User: The target is a cytosolic protein from Bacillaceae.

Target sequence: MVNREQHDQGYNDLAQVQMAIESAQHMVGQATVNMDEGQLKAATDALNQAKEQYQKAASHQNGMNAYFFETSSEILGRAEQQLTQAKKKD

Starting minibinder: SNYMTDEEFVEKIRELVKKYFGEEIVEIVEYIIEEAPYAPSPVRAYFSVGGSAASKYEELHGGEELSKEDRKKFRSEFIDIVDEWFREKAAR

Here is the predicted structure of the unmutated complex.
């Protein structure tokens, strides 16, 4: 039961990170196309929420799911760089 | 210039998975690779294809993962291919 509960919690954590990244990536993409200050702020908030979900899930996995967390980290970094560049041009 | 076709996208992904994970892994996850052009978002493609390949590789190799260097190369190349595909698709 403990292994099963840990597995189920780990799966839920990964799903939450995946959903948060998807939302953040979409919002960053829209904000950088529209260059709207409100959208840029909302994209920043979504990106921060995705980072928080990432950190929570990573603390629970104890080195497991390396592909997932390494890929998530790279996607988040690319989105953050895109958003940062858009803000500099504003 | 010309947009990448579904078949060209699938072949690029298949070749990349073969390059890093091997033909046996390609055969195991082939149907997931073939569905990649129809993923609702880039994020779904990153995790369905790449995640399945990595998981099956580990399973077949006694828990061993690709080297850290190869994991980094694979994910960077894979994200680039997927992002290009979805960017082109959105431009249509």

Every structure here, like every gain, loss or unchanged result, is a computational estimate rather than a measurement.

What happens with leucine in place of the binder's Phe9 and lysine in place of Glu65?

Reply: Phe9 has no stable target contact, and Glu65 grazes target Ala66. The predicted effect is strongly negative, so the starting sequence remains the working design. No reliable complex emerges, leaving no new contacts to explain why.

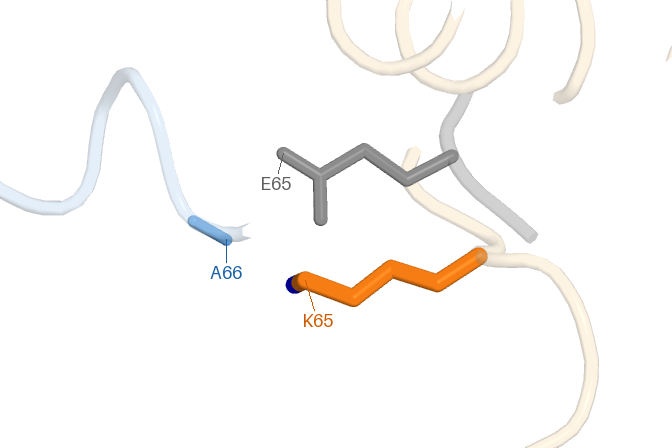
Lysine in place of Glu65 near target Ala66, with the old side chain gray, the new one orange and the target blue. In every panel, a dashed line is a polar contact in that particular model; the text follows the consensus of the predictions, so the two can differ.

User: What about leucine in place of Pro42 and tyrosine in place of Phe74?

Reply: Pro42 brushes target Gln25, while Phe74 rests against target Tyr67. This candidate ranks far worse and cannot be placed with confidence. The added hydroxyl may fit poorly, or losing proline may loosen the start of binder helix 3.

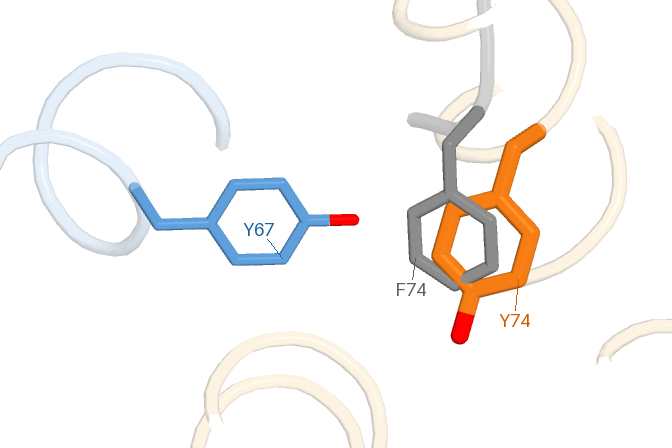
Tyrosine in place of Phe74, beside target Tyr67.

User: And glutamine in place of Val43, with lysine in place of Ser76?

Reply: Val43 sits against target Glu22, and Ser76 skims target Glu74 and Arg78. A large predicted loss follows, with the binding arrangement uncertain. Glutamine may be too long and polar for valine's spot, though its effect is not isolated.

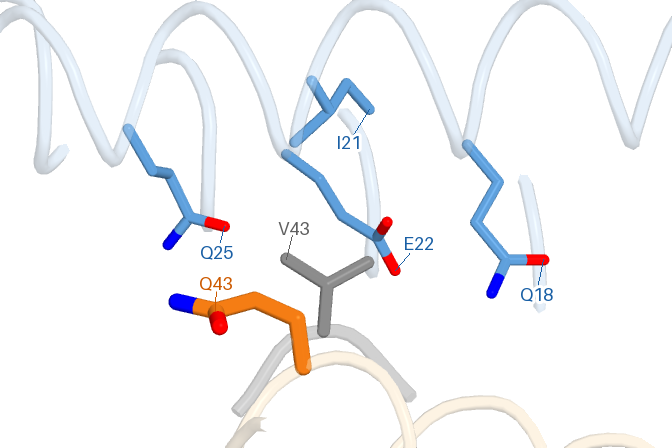
Glutamine in place of Val43, near target Gln18, Ile21, Glu22 and Gln25.

User: How does isoleucine in place of Gly50 fare with histidine in place of Arg71?

Reply: Gly50 lightly meets target Tyr67, while Arg71 lies against target Glu70 in a salt bridge. The pair is predicted to diminish binding sharply. No dependable complex results, but histidine, shorter and mostly neutral, would probably give up that bridge.

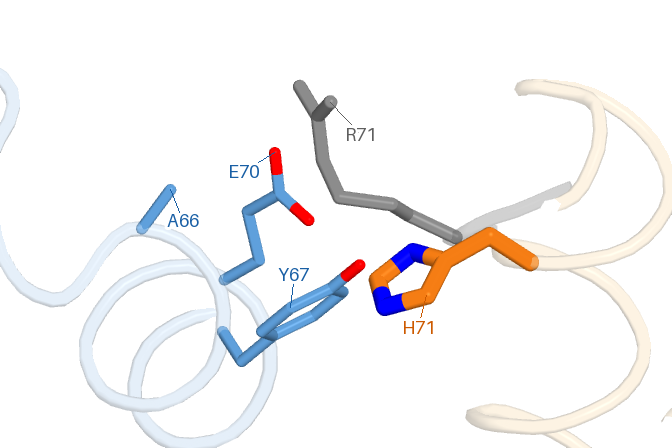
Histidine in place of Arg71, with target Ala66, Tyr67 and Glu70.

User: What of tyrosine in place of Gly50 and phenylalanine in place of Glu65?

Reply: The old residues only graze the target, at Tyr67 and Ala66 respectively. The candidate ranks much worse, without a trustworthy placement. Perhaps glycine's position has no room for a ring.

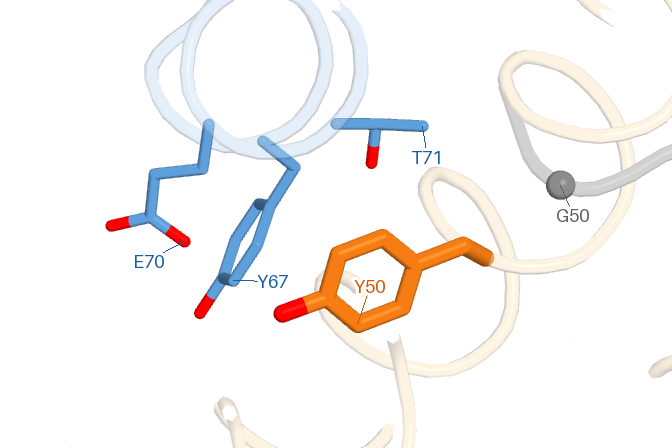
Tyrosine in place of Gly50, near target Tyr67, Glu70 and Thr71.

User: Suppose the binder has aspartate in place of Ser76 and tryptophan in place of Ile79?

Reply: Ile79 leans on target Glu74 and Arg78, which Ser76 just reaches. This version is predicted to bind far more weakly, and its contacts are unresolved. Tryptophan could crowd the site, or aspartate could repel target Glu74.

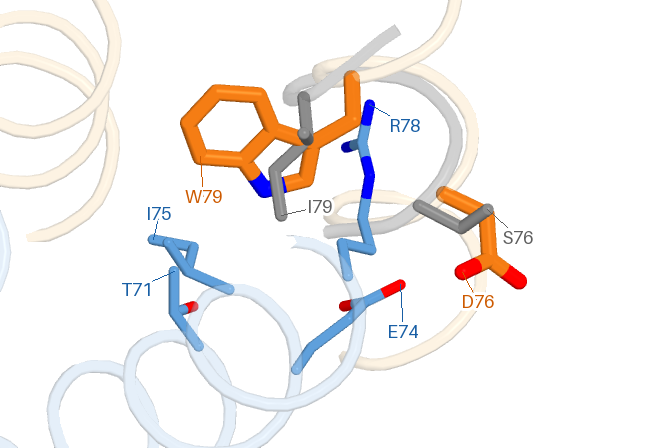
Tryptophan in place of Ile79 and aspartate in place of Ser76, near target Glu74 and Arg78.

User: And glutamine in place of Arg44, with tyrosine in place of Gly50?

Reply: Arg44 has marginal contact with target Gln18, as Gly50 does with target Tyr67. The predicted loss is large, with no credible bound arrangement. Every candidate enlarging position 50 fares badly, which suggests crowding, although each carries a second edit.

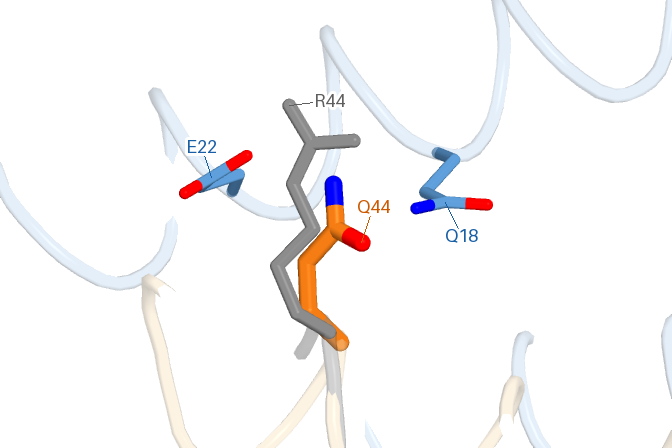
Glutamine in place of Arg44, overlaid on the working design's pose, near target Gln18 and Glu22.

User: What about lysine in place of Tyr46 and methionine in place of Glu65?

Reply: Tyr46 hydrogen-bonds to target Gln25, shares a backbone hydrogen bond with target Tyr67 and rests on target Ile75. Glu65 brushes target Ala66. The pair is predicted to boost binding, and this becomes the working design.

Lys46 keeps the contacts with target Tyr67 and Ile75 but drops the bond to Gln25. Met65 settles against target Ala66, while binder Arg71 loses its packing against target Glu70. Methionine plausibly suits alanine's methyl group better than a charged glutamate does, and lysine's hydrocarbon stem may stand in for the ring. Neither edit can take sole credit.

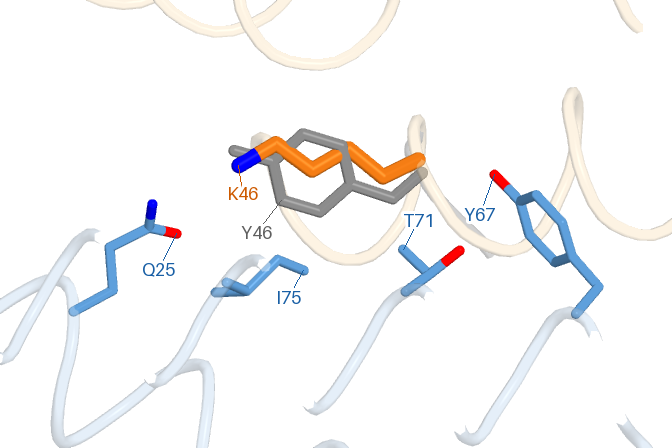
Lysine in place of Tyr46, among target Gln25, Tyr67, Thr71 and Ile75.

User: From there, what do valine in place of Pro42 and methionine in place of Ile79 do?

Reply: Pro42 skims target Gln25, and Ile79 nestles against target Glu74 and Arg78. The predicted effect is strongly negative, with no reliable placement. Both candidates replacing Pro42 do poorly, so its rigidity may matter.

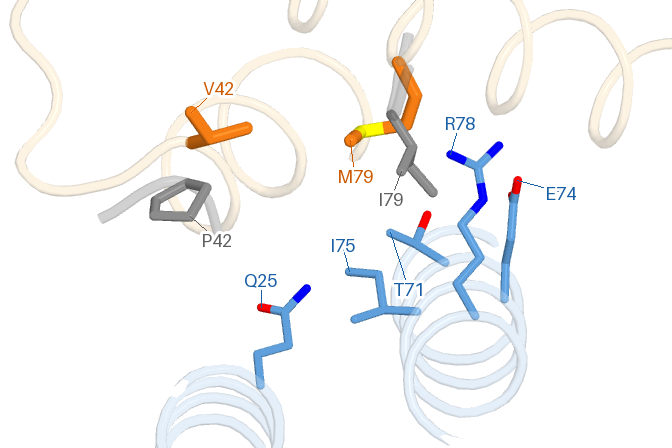
Methionine in place of Ile79 and valine in place of Pro42, with target Gln25, Glu74 and Arg78.

User: How about arginine in place of Val43 and tryptophan in place of Lys46?

Reply: Val43 now fits against target Ile21, Glu22 and Gln25. Lys46 touches target Ile75 and has the backbone bond with target Tyr67. The candidate ranks far worse, its interface undefined. Two bulky replacements may hold helix 3 away from the target.

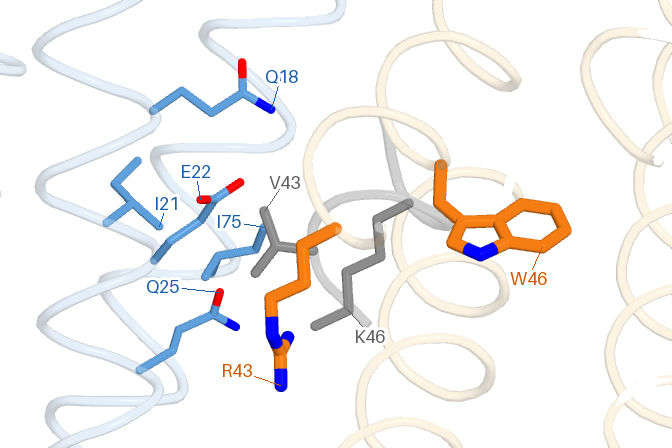
Arginine in place of Val43 and tryptophan in place of Lys46, near target Ile21, Glu22, Gln25 and Ile75.

User: And glutamate in place of Arg75, with lysine in place of Ile79?

Reply: Arg75 lies along target Glu70 and forms salt bridges with it and target Glu74. Ile79 contacts target Glu74 and Arg78. The edits are predicted to diminish binding greatly. No convincing complex appears, but repulsion is a likely cause: glutamate would face two acids, and lysine would approach target Arg78.

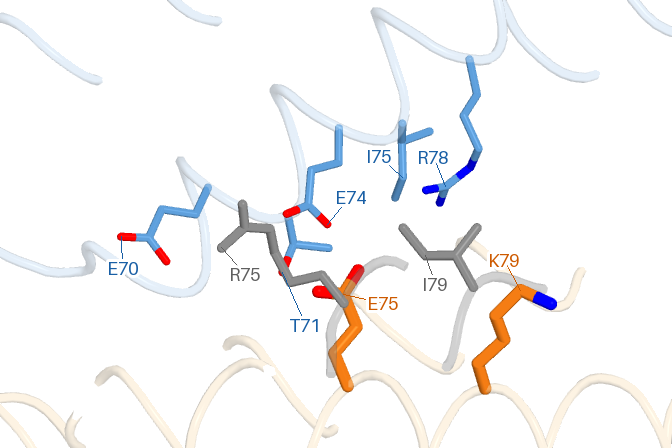
Glutamate in place of Arg75 and lysine in place of Ile79, by target Glu70, Glu74 and Arg78.

User: What comes of isoleucine in place of Val43 and phenylalanine in place of Lys46?

Reply: Val43 meets target Ile21, Glu22 and Gln25, while Lys46 engages target Tyr67 and Ile75. The result is a large predicted loss, with no dependable contacts to inspect. Even one extra carbon at 43 may be too much, or a ring at 46 may be less suitable than lysine.

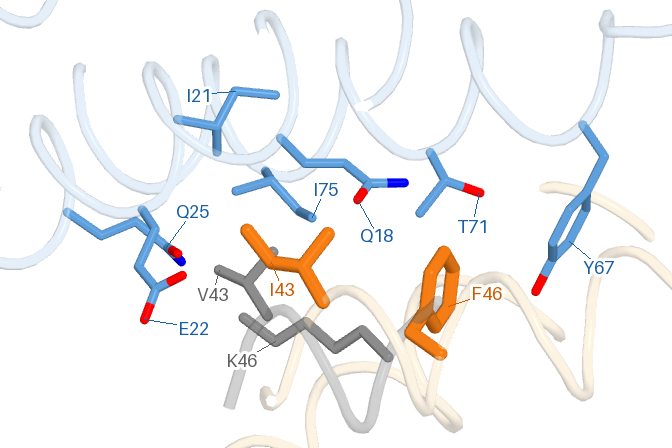
Isoleucine in place of Val43 and phenylalanine in place of Lys46, near target Glu22, Gln25, Tyr67 and Ile75.

User: What about leucine in place of Ile79 and tyrosine in place of Trp85?

Reply: Ile79 rests on target Glu74 and Arg78, whereas Trp85 makes no lasting target contact. This candidate ranks better and becomes the working design.

Leu79 keeps the same partners, and Tyr85 stays out of steady contact. Target Arg78 gains a salt bridge with binder Asp83 and loses a hydrogen bond with binder Ser76. Either edit might adjust how helix 4 sits, bringing the aspartate within reach.

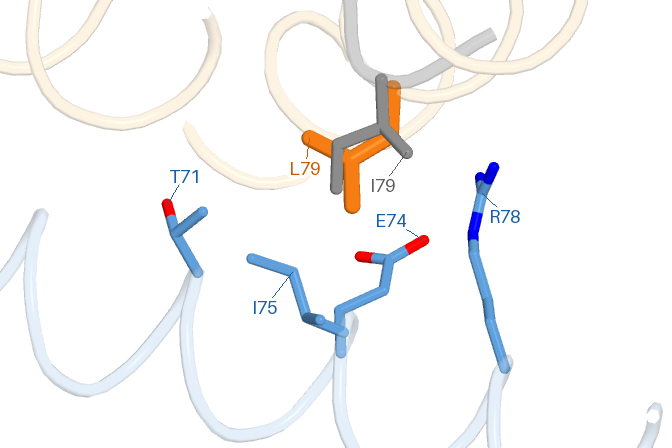
Leucine in place of Ile79, beside target Thr71, Glu74, Ile75 and Arg78.

User: And leucine in place of Ile13, with tyrosine in place of Lys46?

Reply: Ile13 has no consistent target contact, and Lys46 still engages target Tyr67 and Ile75. The candidate is predicted to bind much more weakly.

Tyr46 keeps those contacts and restores the hydrogen bond to target Gln25. However, binder Ser41, Val43 and Phe47 lose their close fit against target Glu22, Gln25 and Ser72 respectively. The ring may win one bond at its neighbours' expense, though Leu13 could also shift the fold.

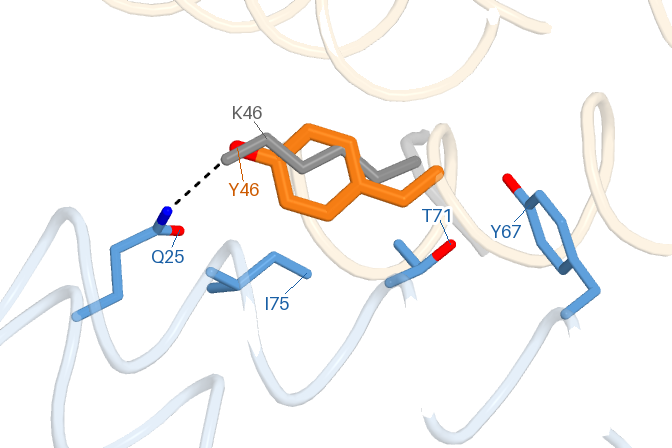
Tyrosine in place of Lys46, among target Gln25, Tyr67, Thr71 and Ile75.

User: What happens with tyrosine in place of both Arg75 and Asp83?

Reply: Arg75 stretches across target Glu70, Thr71 and Glu74, with a salt bridge to Glu70, and Asp83 pairs with target Arg78. This candidate ranks far worse. Its position on the target is uncertain, but neutral tyrosines cannot form either salt bridge, which probably contributes.

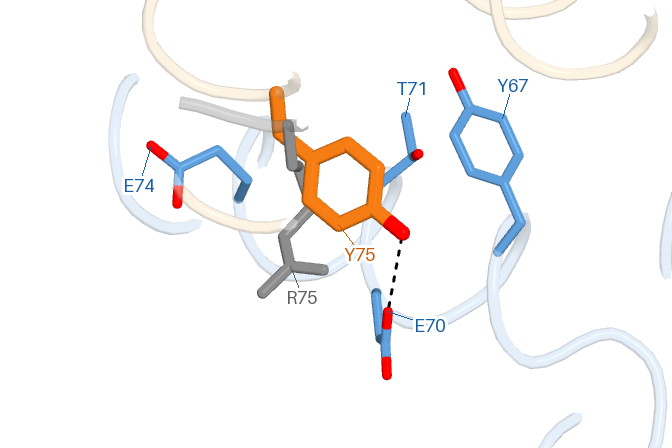
Tyrosine in place of Arg75, near target Tyr67, Glu70, Thr71 and Glu74.

User: How do isoleucine in place of Gly51 and isoleucine in place of Met65 fare?

Reply: Gly51 grazes target Tyr67, and Met65 lies against target Ala66. The predicted effect is negative, so neither edit is kept. Ile51 now presses against target Tyr67, but Ile65 scarcely reaches target Ala66. Losing methionine's length may outweigh the added contact.

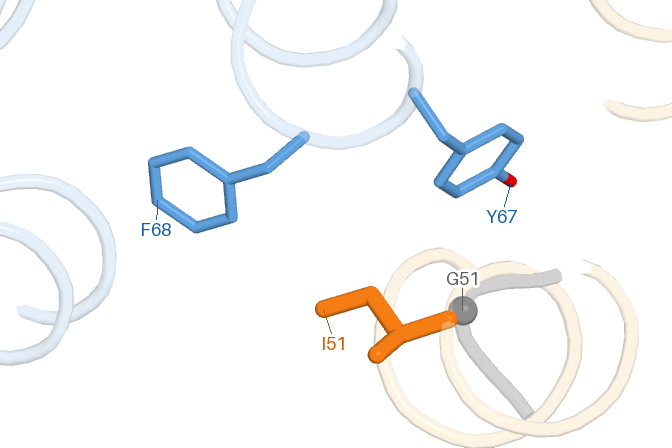
Isoleucine in place of Gly51, beside target Tyr67 and Phe68.

User: Which design ranks best overall?

Reply: The working design, carrying Lys46, Met65, Leu79 and Tyr85, ranks far better than the start and has a confidently predicted interface.

Final sequence: SNYMTDEEFVEKIRELVKKYFGEEIVEIVEYIIEEAPYAPSPVRAKFSVGGSAASKYEELHGGEMLSKEDRKKFRSEFLDIVDEYFREKAAR

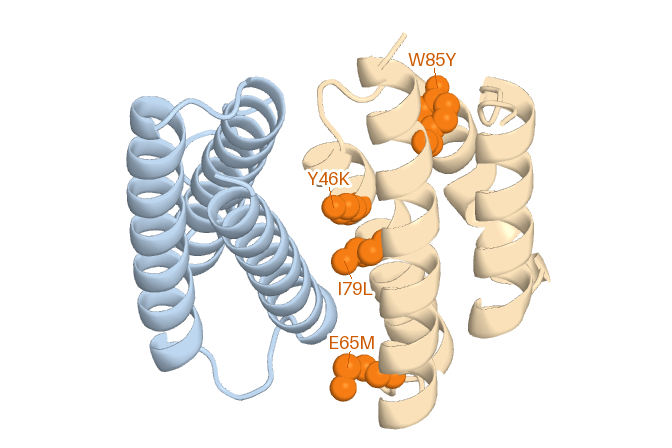
The whole final complex, with the target pale blue, the binder pale orange and the side chains that differ from the start as orange spheres.

User: What does this target want from a binder?

Reply: The predictions favor an interface carried by binder helices 3 and 4. On helix 3, compact Val43 meets target Ile21, Glu22 and Gln25, flexible Lys46 lies on target Ile75, and the ring of Phe47 contacts target Gln18, Phe68, Thr71, Ser72 and Ile75. Small residues at 50, 51 and 54 face target Tyr67. In the loops, Ser41 hydrogen-bonds to target Glu22, and long, nonpolar Met65 reaches target Ala66.

On helix 4, they favor complementary charges: Arg71 and Arg75 for target Glu70, and Asp80 and Asp83 for target Arg78, with aliphatic Leu79 against target Glu74 and Arg78.

They disfavor removing those charges, replacing Pro42, enlarging positions 43 or 50, and putting a ring at 46. Since the edits all come in pairs, each single-position preference remains an inference.